# A minibinder for a bacterial ABC-type quaternary amine transporter

A loop phenylalanine is the landmark of this site on a bacterial ABC-type quaternary amine transporter, set among hydrophobic side chains and a few charged ones. Every structure and binding effect described here is computed, with nothing measured.

Target: MTSVLEVRSVTVRFGETIALDDVNLTVESGEEVAILGPSGCGKSTLLRVVAGLQPVDEGTVLWDGEDIGSMPPHLRIFGLMFQDDALFPHLDVGDNVGFGLKMAGWDRSRIRTRVEEMLDLVGLEDFVERSVDRLSGGEAQRVALARTLAPEPRLIMLDEPLGSLDRLLRDRLVVDIGKILDETGIPSLYVTHDHEEAEAVAQTVALMRTGRIVQTGTFDDLRANPADQWVADFVR

Starting binder: PSREMRELVKAYIGLVQTVDAEKQPEEVQKLQREAKRLAEEKIFEISDEQVLELIKAQADYDGDKEELAKKLIEIFRQ

Co-folded model of the target and the binder:
Amino acid sequence: MTSVLEVRSVTVRFGETIALDDVNLTVESGEEVAILGPSGCGKSTLLRVVAGLQPVDEGTVLWDGEDIGSMPPHLRIFGLMFQDDALFPHLDVGDNVGFGLKMAGWDRSRIRTRVEEMLDLVGLEDFVERSVDRLSGGEAQRVALARTLAPEPRLIMLDEPLGSLDRLLRDRLVVDIGKILDETGIPSLYVTHDHEEAEAVAQTVALMRTGRIVQTGTFDDLRANPADQWVADFVR
Amino acid sequence: PSREMRELVKAYIGLVQTVDAEKQPEEVQKLQREAKRLAEEKIFEISDEQVLELIKAQADYDGDKEELAKKLIEIFRQ
């Protein structure tokens, strides 16, 4: 027993639409889990539930065995990174990376030190004063990852983090992101529709369709024992 | 502001209230607790204009924790 995150029988409704339908998911300490599925299947809604940005209609979200369903987002100390890197265009790289630290009221020198550490981690050591307009897509994604890591989150959630990038850049960055996540040891949820990304970053894949997690396992497990023909076709 | 920016602001705005609060003068601690309370109460109801003001408050923050707490309270009470 080492699960740090448990999503237990979660249902979310938007009017007549069921966005999540009895969803179950676990993440172990230090584990990278990919959530893989077609657009619109509920992957982003699930991340927002875990982040505390989306209330549930049924079910429980537990962290270290404690129900956190009523815990607001900022008390969860989870990091969140989006497909659109969502860099603040009026802030330079350093101010983007340090955004959460400034909002947390850290002293200026402590913020500077942490920002430098994070930029070093993502390979952008000299970028602190760089305007975000001057970043390549890969550099923007690395800045967004640094921003996500800066507040020392206990869980990292990535919502299609490479979805806006061309294929060659995606292929290189997914390897680098996987190495950075491994180096931190922080458990992660990586949402993608791309099989190769999921396989590159995660030991465990949760396949999601139409608001449900259909099957969870390694890619080898899913290929060997697919729950149905859709899974078999999806992972082939 | 984009949906993603709004969600990032919501996820991060409370971090201010949890770091080193006990080390501040009592008057600042009261402001930080009020800012935290308002954030917890209002986070799902804030307007796009309030989101932009929160982003600007971050850009203007120079280390003065009392001023930041007062500004956050002002923004959430709009």

Each mutant is compared with the template, the best design so far. Replaced residues always belong to the binder, and the partners they touch belong to the target.

## Helix 1 and the hydrophobic surface

The first mutant is Leu8Val/Ile55Phe. Leu8, in helix 1, rests on the target's Phe82, while Ile55, in helix 3, meets Phe88 and His90. The mutant underperforms in silico and has no reliable modelled pose. Valine may be too short or phenylalanine too bulky.

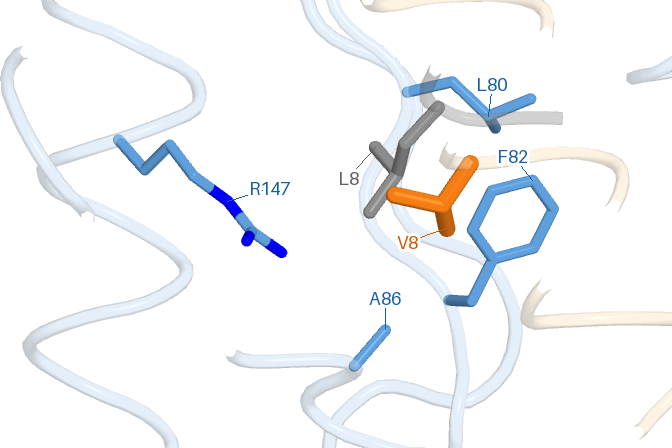
Leu8Val near the target's Phe82 and Ala86, with the old side chain gray, the new one orange and target residues blue. Each close-up shows one of several predicted models, with close polar atoms joined by dashes; the text goes by what most predictions agree on, which may be fewer bonds.

In Ala11Ile/Leu15Thr, Ala11 only grazes the target's Pro73 and His74, and Leu15 lies against Gly100, Ala104 and Pro151. This pair outperforms the template by a wide margin in silico and becomes the new template. Ile11 reaches Leu80, while Thr15 keeps Ala104 and hydrogen-bonds to the Gly100 backbone. Added hydrophobic bulk at one position and a compact polar group at the other may both help.

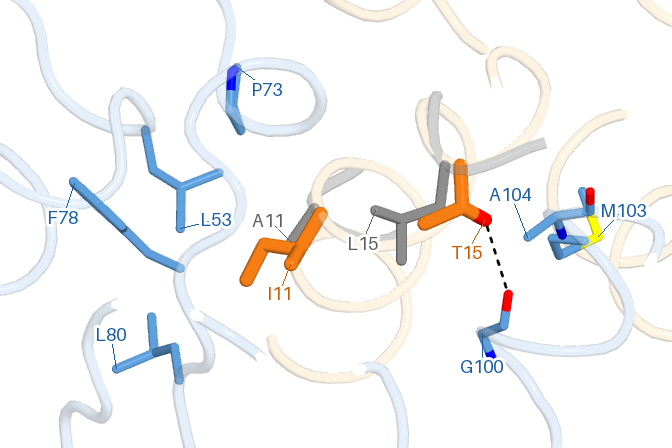
Ala11Ile and Leu15Thr with the target's Leu80, Gly100 and Ala104.

Lys10Leu/Gln24Tyr changes a lysine lying on the target's Leu53 and a loop glutamine with no steady partner. Computed performance is about level, so the template stays. Leu10 keeps the Leu53 contact, probably doing what lysine's carbon chain already did, and Tyr24 merely brushes Asp107. The binder's Thr15 loses its hydrogen bond at no evident net cost.

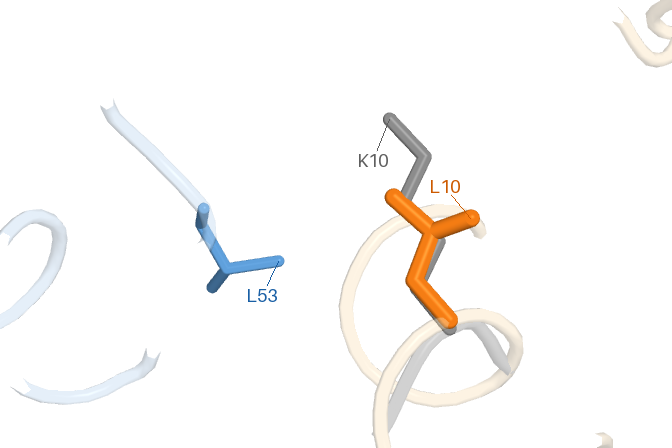
Lys10Leu beside the target's Leu53.

Next comes Leu8Asp/Val19Phe. Leu8 touches the target's Phe82 and Phe88, and Val19, in a loop, touches Trp106. The mutant underperforms severely in silico, and its placement is uncertain. Burying a carboxylate among aromatic rings is a likely penalty, though the larger residue at 19 could contribute.

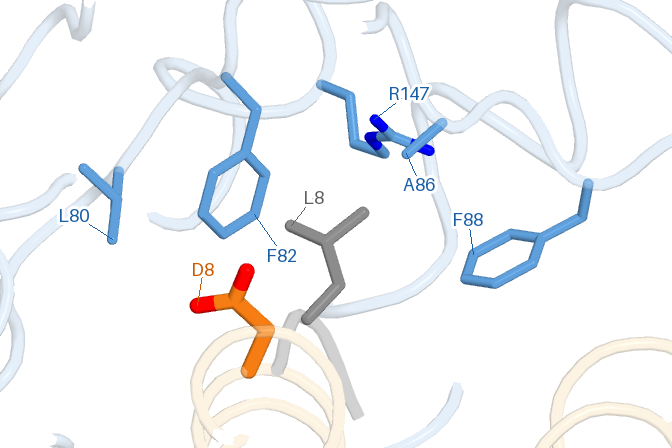
Leu8Asp, overlaid on the template's pose, near the target's Phe82 and Phe88.

Glu7Arg/Ile13Arg/Thr18Val alters three helix 1 residues. Glu7 forms a salt bridge with the target's Arg48 and touches Leu53, Ile13 lies on Met103, and Thr18 skims Ala104. In silico, the trio heavily underperforms the template. No dependable pose emerges, but Arg7 would plausibly repel Arg48, and Arg13 would bring charge to a hydrophobic contact.

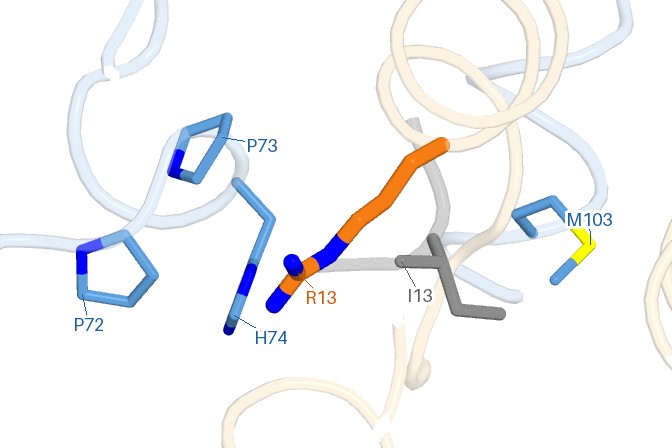
Ile13Arg, overlaid on the template's pose, near the target's His74 and Met103.

## The Phe99 helix and its margins

In Tyr12Phe/Tyr61Glu/Lys65Leu, Tyr12 starts against the target's Phe99, Gly100 and Pro151. Tyr61 touches Lys102, and both it and Lys65 contact Gly105 and hydrogen-bond to its backbone. The combination underperforms in silico. Phe12 retains its partners and adds Arg147, but Glu61 hardly reaches Lys102, and both hydrogen bonds to Gly105 disappear. The loss may therefore lie at this margin, although the missing hydroxyl at 12 could also matter.

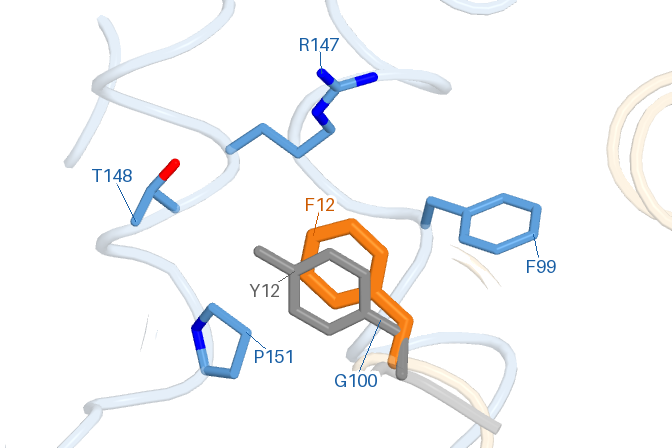
Tyr12Phe among the target's Phe99, Gly100, Arg147 and Pro151.

## The Phe82 edge and helix 3

Glu4Met/Asp62Gln replaces a glutamate that touches the target's Phe82 and the like-charged Asp84, and a loop aspartate whose backbone hydrogen-bonds to Arg108. It underperforms markedly in silico. With no trustworthy pose, the cause is unclear, but removing the repulsion at position 4 is evidently not enough in this pairing.

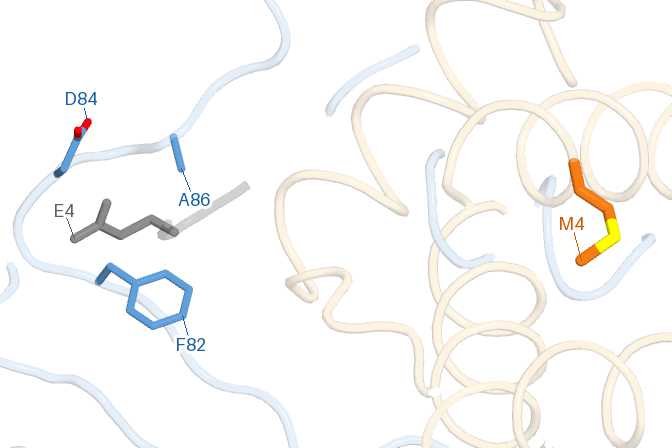
Glu4Met, overlaid on the template's pose, beside the target's Phe82 and Asp84.

Glu4Pro/Leu52Tyr/Gln58Met changes the same glutamate along with two helix 3 residues. Leu52 has no steady partner, and Gln58 lies against the target's Phe99, Lys102 and Met103. The mutant greatly outperforms the template in silico, and all three replacements are carried forward. Pro4 sits on Phe82, Tyr52 reaches Pro89, and Met58 rests on Phe99 and Met103. The pose shifts, letting the binder's Ser2 hydrogen-bond to Asp84, Val9 meet Phe88, and Ile11 trade Leu80 for Leu53. Proline is uncharged and fits a helix's first turn, while methionine suits nonpolar neighbors, so several effects may combine.

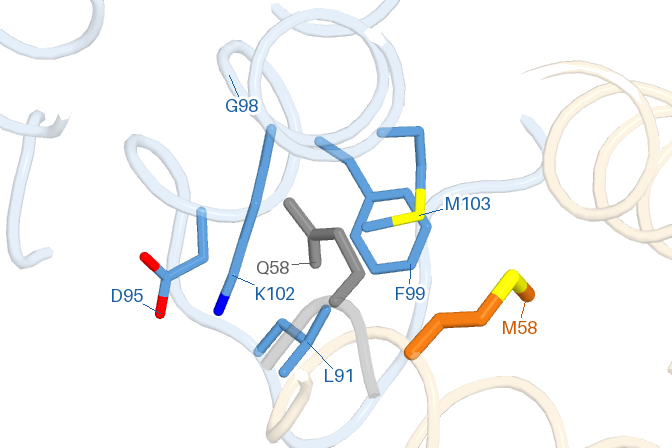
Gln58Met with the target's Phe99, Lys102 and Met103.

Pro4Glu/Gln32Met/Tyr52Leu reverses the replacements facing the target's Phe82 and Pro89, and changes a helix 2 residue with no steady contact. The result underperforms sharply in silico. Glu4 again sits near Asp84, while Leu52 and Met32 find no lasting partner. Renewed repulsion is a plausible cause, and keeping the binder's Met58 does not preserve the gain.

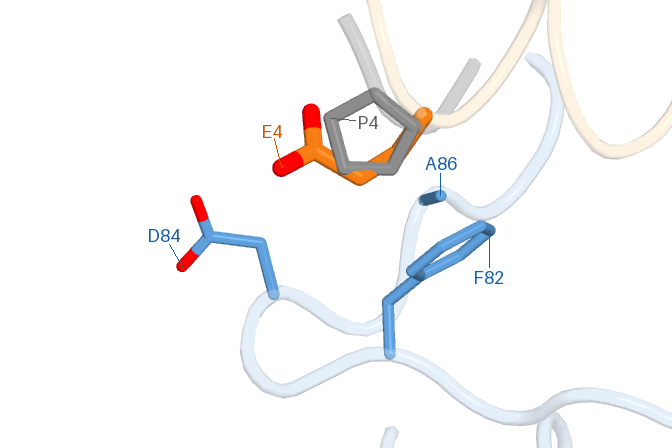
Pro4Glu beside the target's Phe82 and Asp84.

## Around Phe88

In Val9Ala/Lys10Asp/Tyr12Leu, Val9 begins on the target's Phe88, Lys10 grazes Leu53, and Tyr12 spans Phe88, Phe99, Gly100 and Met103. This mutant underperforms the template by a large margin in silico. Ala9 loses its contact, Asp10 stays marginal, and Leu12 keeps only the two phenylalanines. The smaller side chains probably leave the hydrophobic center underfilled.

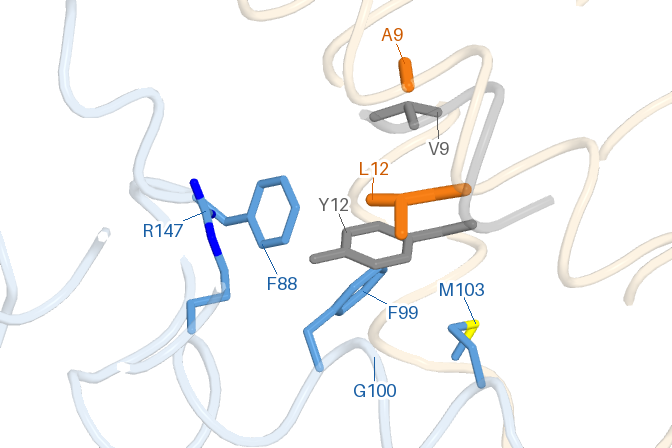
Tyr12Leu and Val9Ala with the target's Phe88, Phe99, Gly100 and Met103.

Met5Ile/Lys36Ile/Gln78Arg changes a methionine on the target's Ala86 and Phe88, plus two residues without steady contacts. In silico it roughly ties the template and is not adopted. Ile5 keeps both partners and the other two gain none, suggesting that position 5 accepts more than one hydrophobic shape.

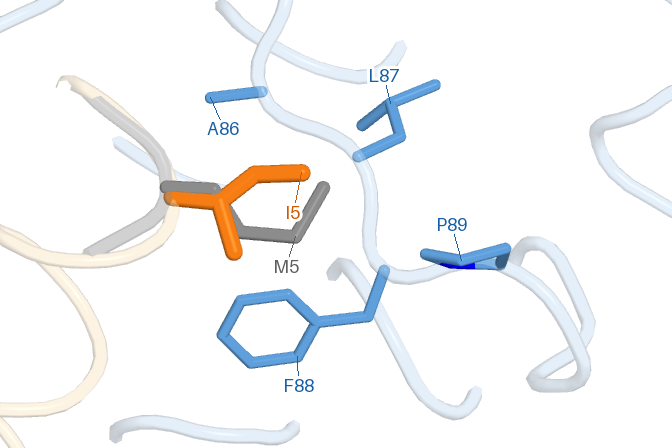
Met5Ile next to the target's Ala86 and Phe88.

Tyr12Met/Tyr52Asp removes the central ring between the target's Phe88 and Met103, as well as the ring on Pro89. The pair strongly underperforms in silico. Met12 touches only Phe99 and Arg147, Asp52 has no steady partner, and the pose moves, breaking the binder's Ser2 and Val9 contacts. A flexible chain may be a poor substitute for a broad ring at 12.

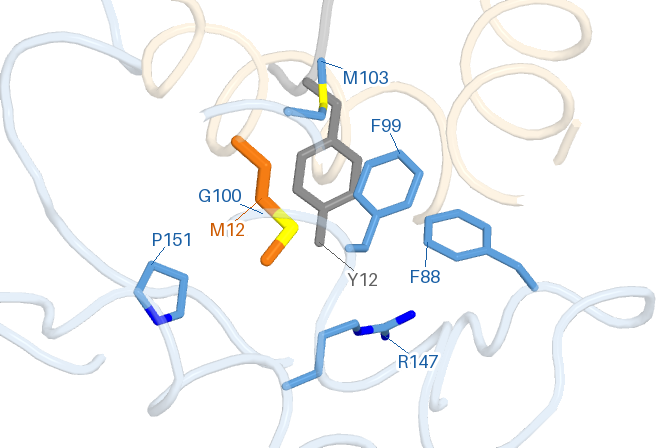
Tyr12Met among the target's Phe88, Phe99, Met103 and Arg147.

## Along helix 1

In Ser2Lys/Thr15Pro, Ser2 hydrogen-bonds to the target's Asp84, and Thr15 rests on Met103 and Ala104. The mutant underperforms substantially in silico. Lys2 makes no stable contact despite its complementary charge, and Pro15 meets His74 in a shifted pose. Proline this deep in a helix disrupts backbone hydrogen bonding, which may compound the loss at Asp84.

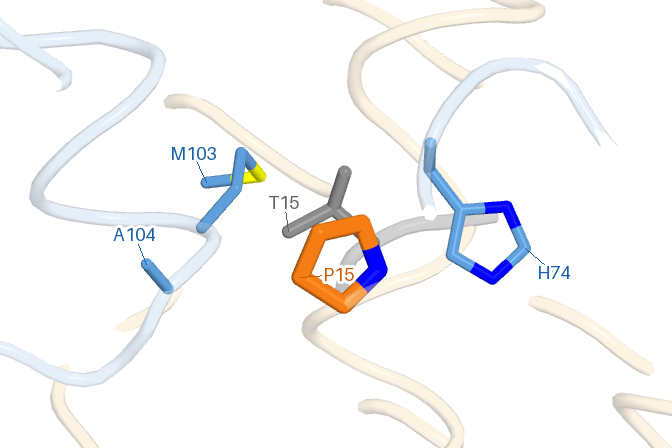
Thr15Pro with the target's His74, Met103 and Ala104.

Glu7Met/Tyr52Asp replaces the salt-bridge partner of the target's Arg48 and the tyrosine on Pro89. Computed performance is essentially unchanged, and the template is kept. Met7 lies against Arg48, Leu53 and Phe82, perhaps making up for the salt bridge, while Asp52 again lacks a partner. Unless Met7 masks a loss, Tyr52 looks dispensable, which points to positions 4 and 12 in the earlier mutants that removed it.

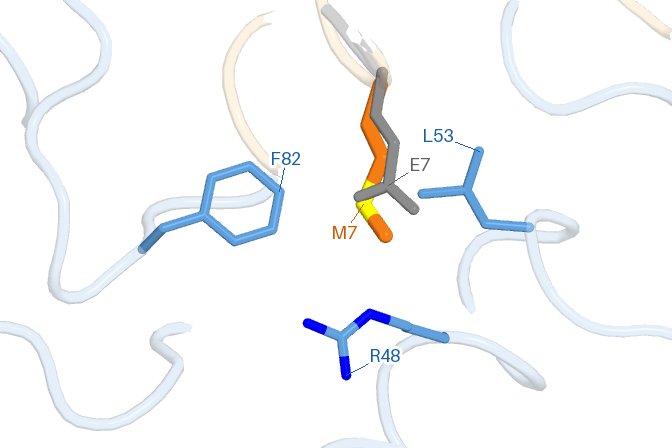
Glu7Met with the target's Arg48, Leu53 and Phe82.

Thr15Leu/Val16Pro changes neighbors that both touch the target's Met103, with Thr15 also on Ala104. It underperforms the template in silico. Leu15 meets His74, Gly100 and Met103, Pro16 stays on Met103, and the binder's Thr18 leaves His74 for Leu75. Leucine's bulk or helix distortion by proline could be responsible.

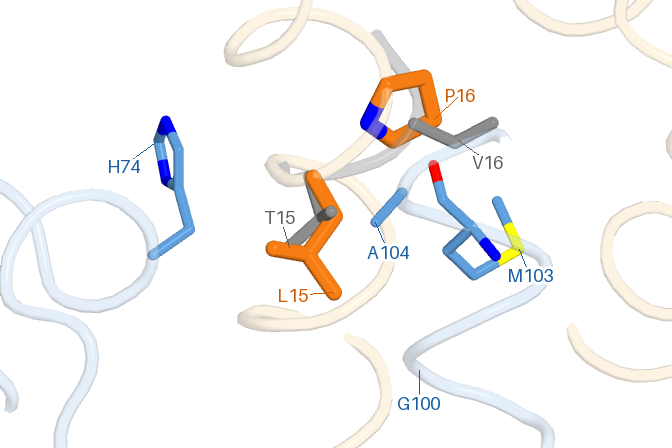
Thr15Leu and Val16Pro near the target's His74, Gly100, Met103 and Ala104.

## What this target wants

The best design carries Glu4Pro/Ala11Ile/Leu15Thr/Leu52Tyr/Gln58Met. It far outperforms the starting binder in silico and has a confidently modelled interface.

Best design: PSRPMRELVKIYIGTVQTVDAEKQPEEVQKLQREAKRLAEEKIFEISDEQVYELIKAMADYDGDKEELAKKLIEIFRQ

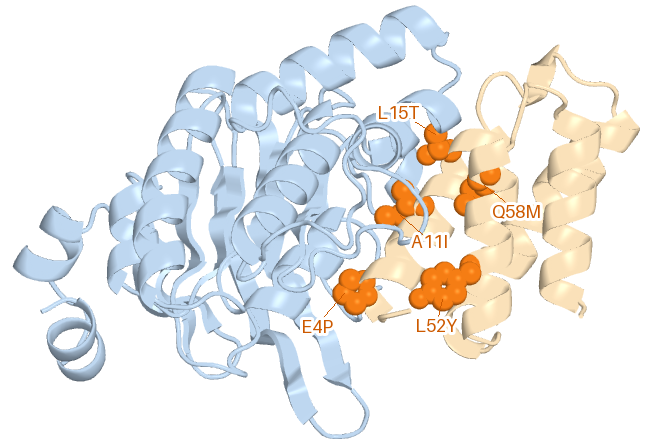
The whole complex, with the target pale blue, the binder pale orange and side chains that differ from the start as orange spheres.

The predictions favor a hydrophobic face on helix 1, though grouped replacements leave individual contributions uncertain. The binder's Pro4 and Leu8 cover the target's Phe82, and Met5 (or isoleucine) and Val9 cover Phe88. Ile11 meets Leu53, Pro73 and His74. Position 12 seems to need an aromatic ring, preferably tyrosine, among Phe88, Phe99 and Met103, with compact threonine at 15 beside Ala104. From helix 3, Ile55 and Met58 add nonpolar cover over Phe99.

At the edge, the predictions favor the binder's Ser2 beside the target's Asp84 and accept glutamate or methionine at 7, while positions 10 and 52 appear permissive. They argue against acids at 4 or 8, arginine at 7 or 13, smaller side chains at 8, 9 or 12, and proline at 15 or 16.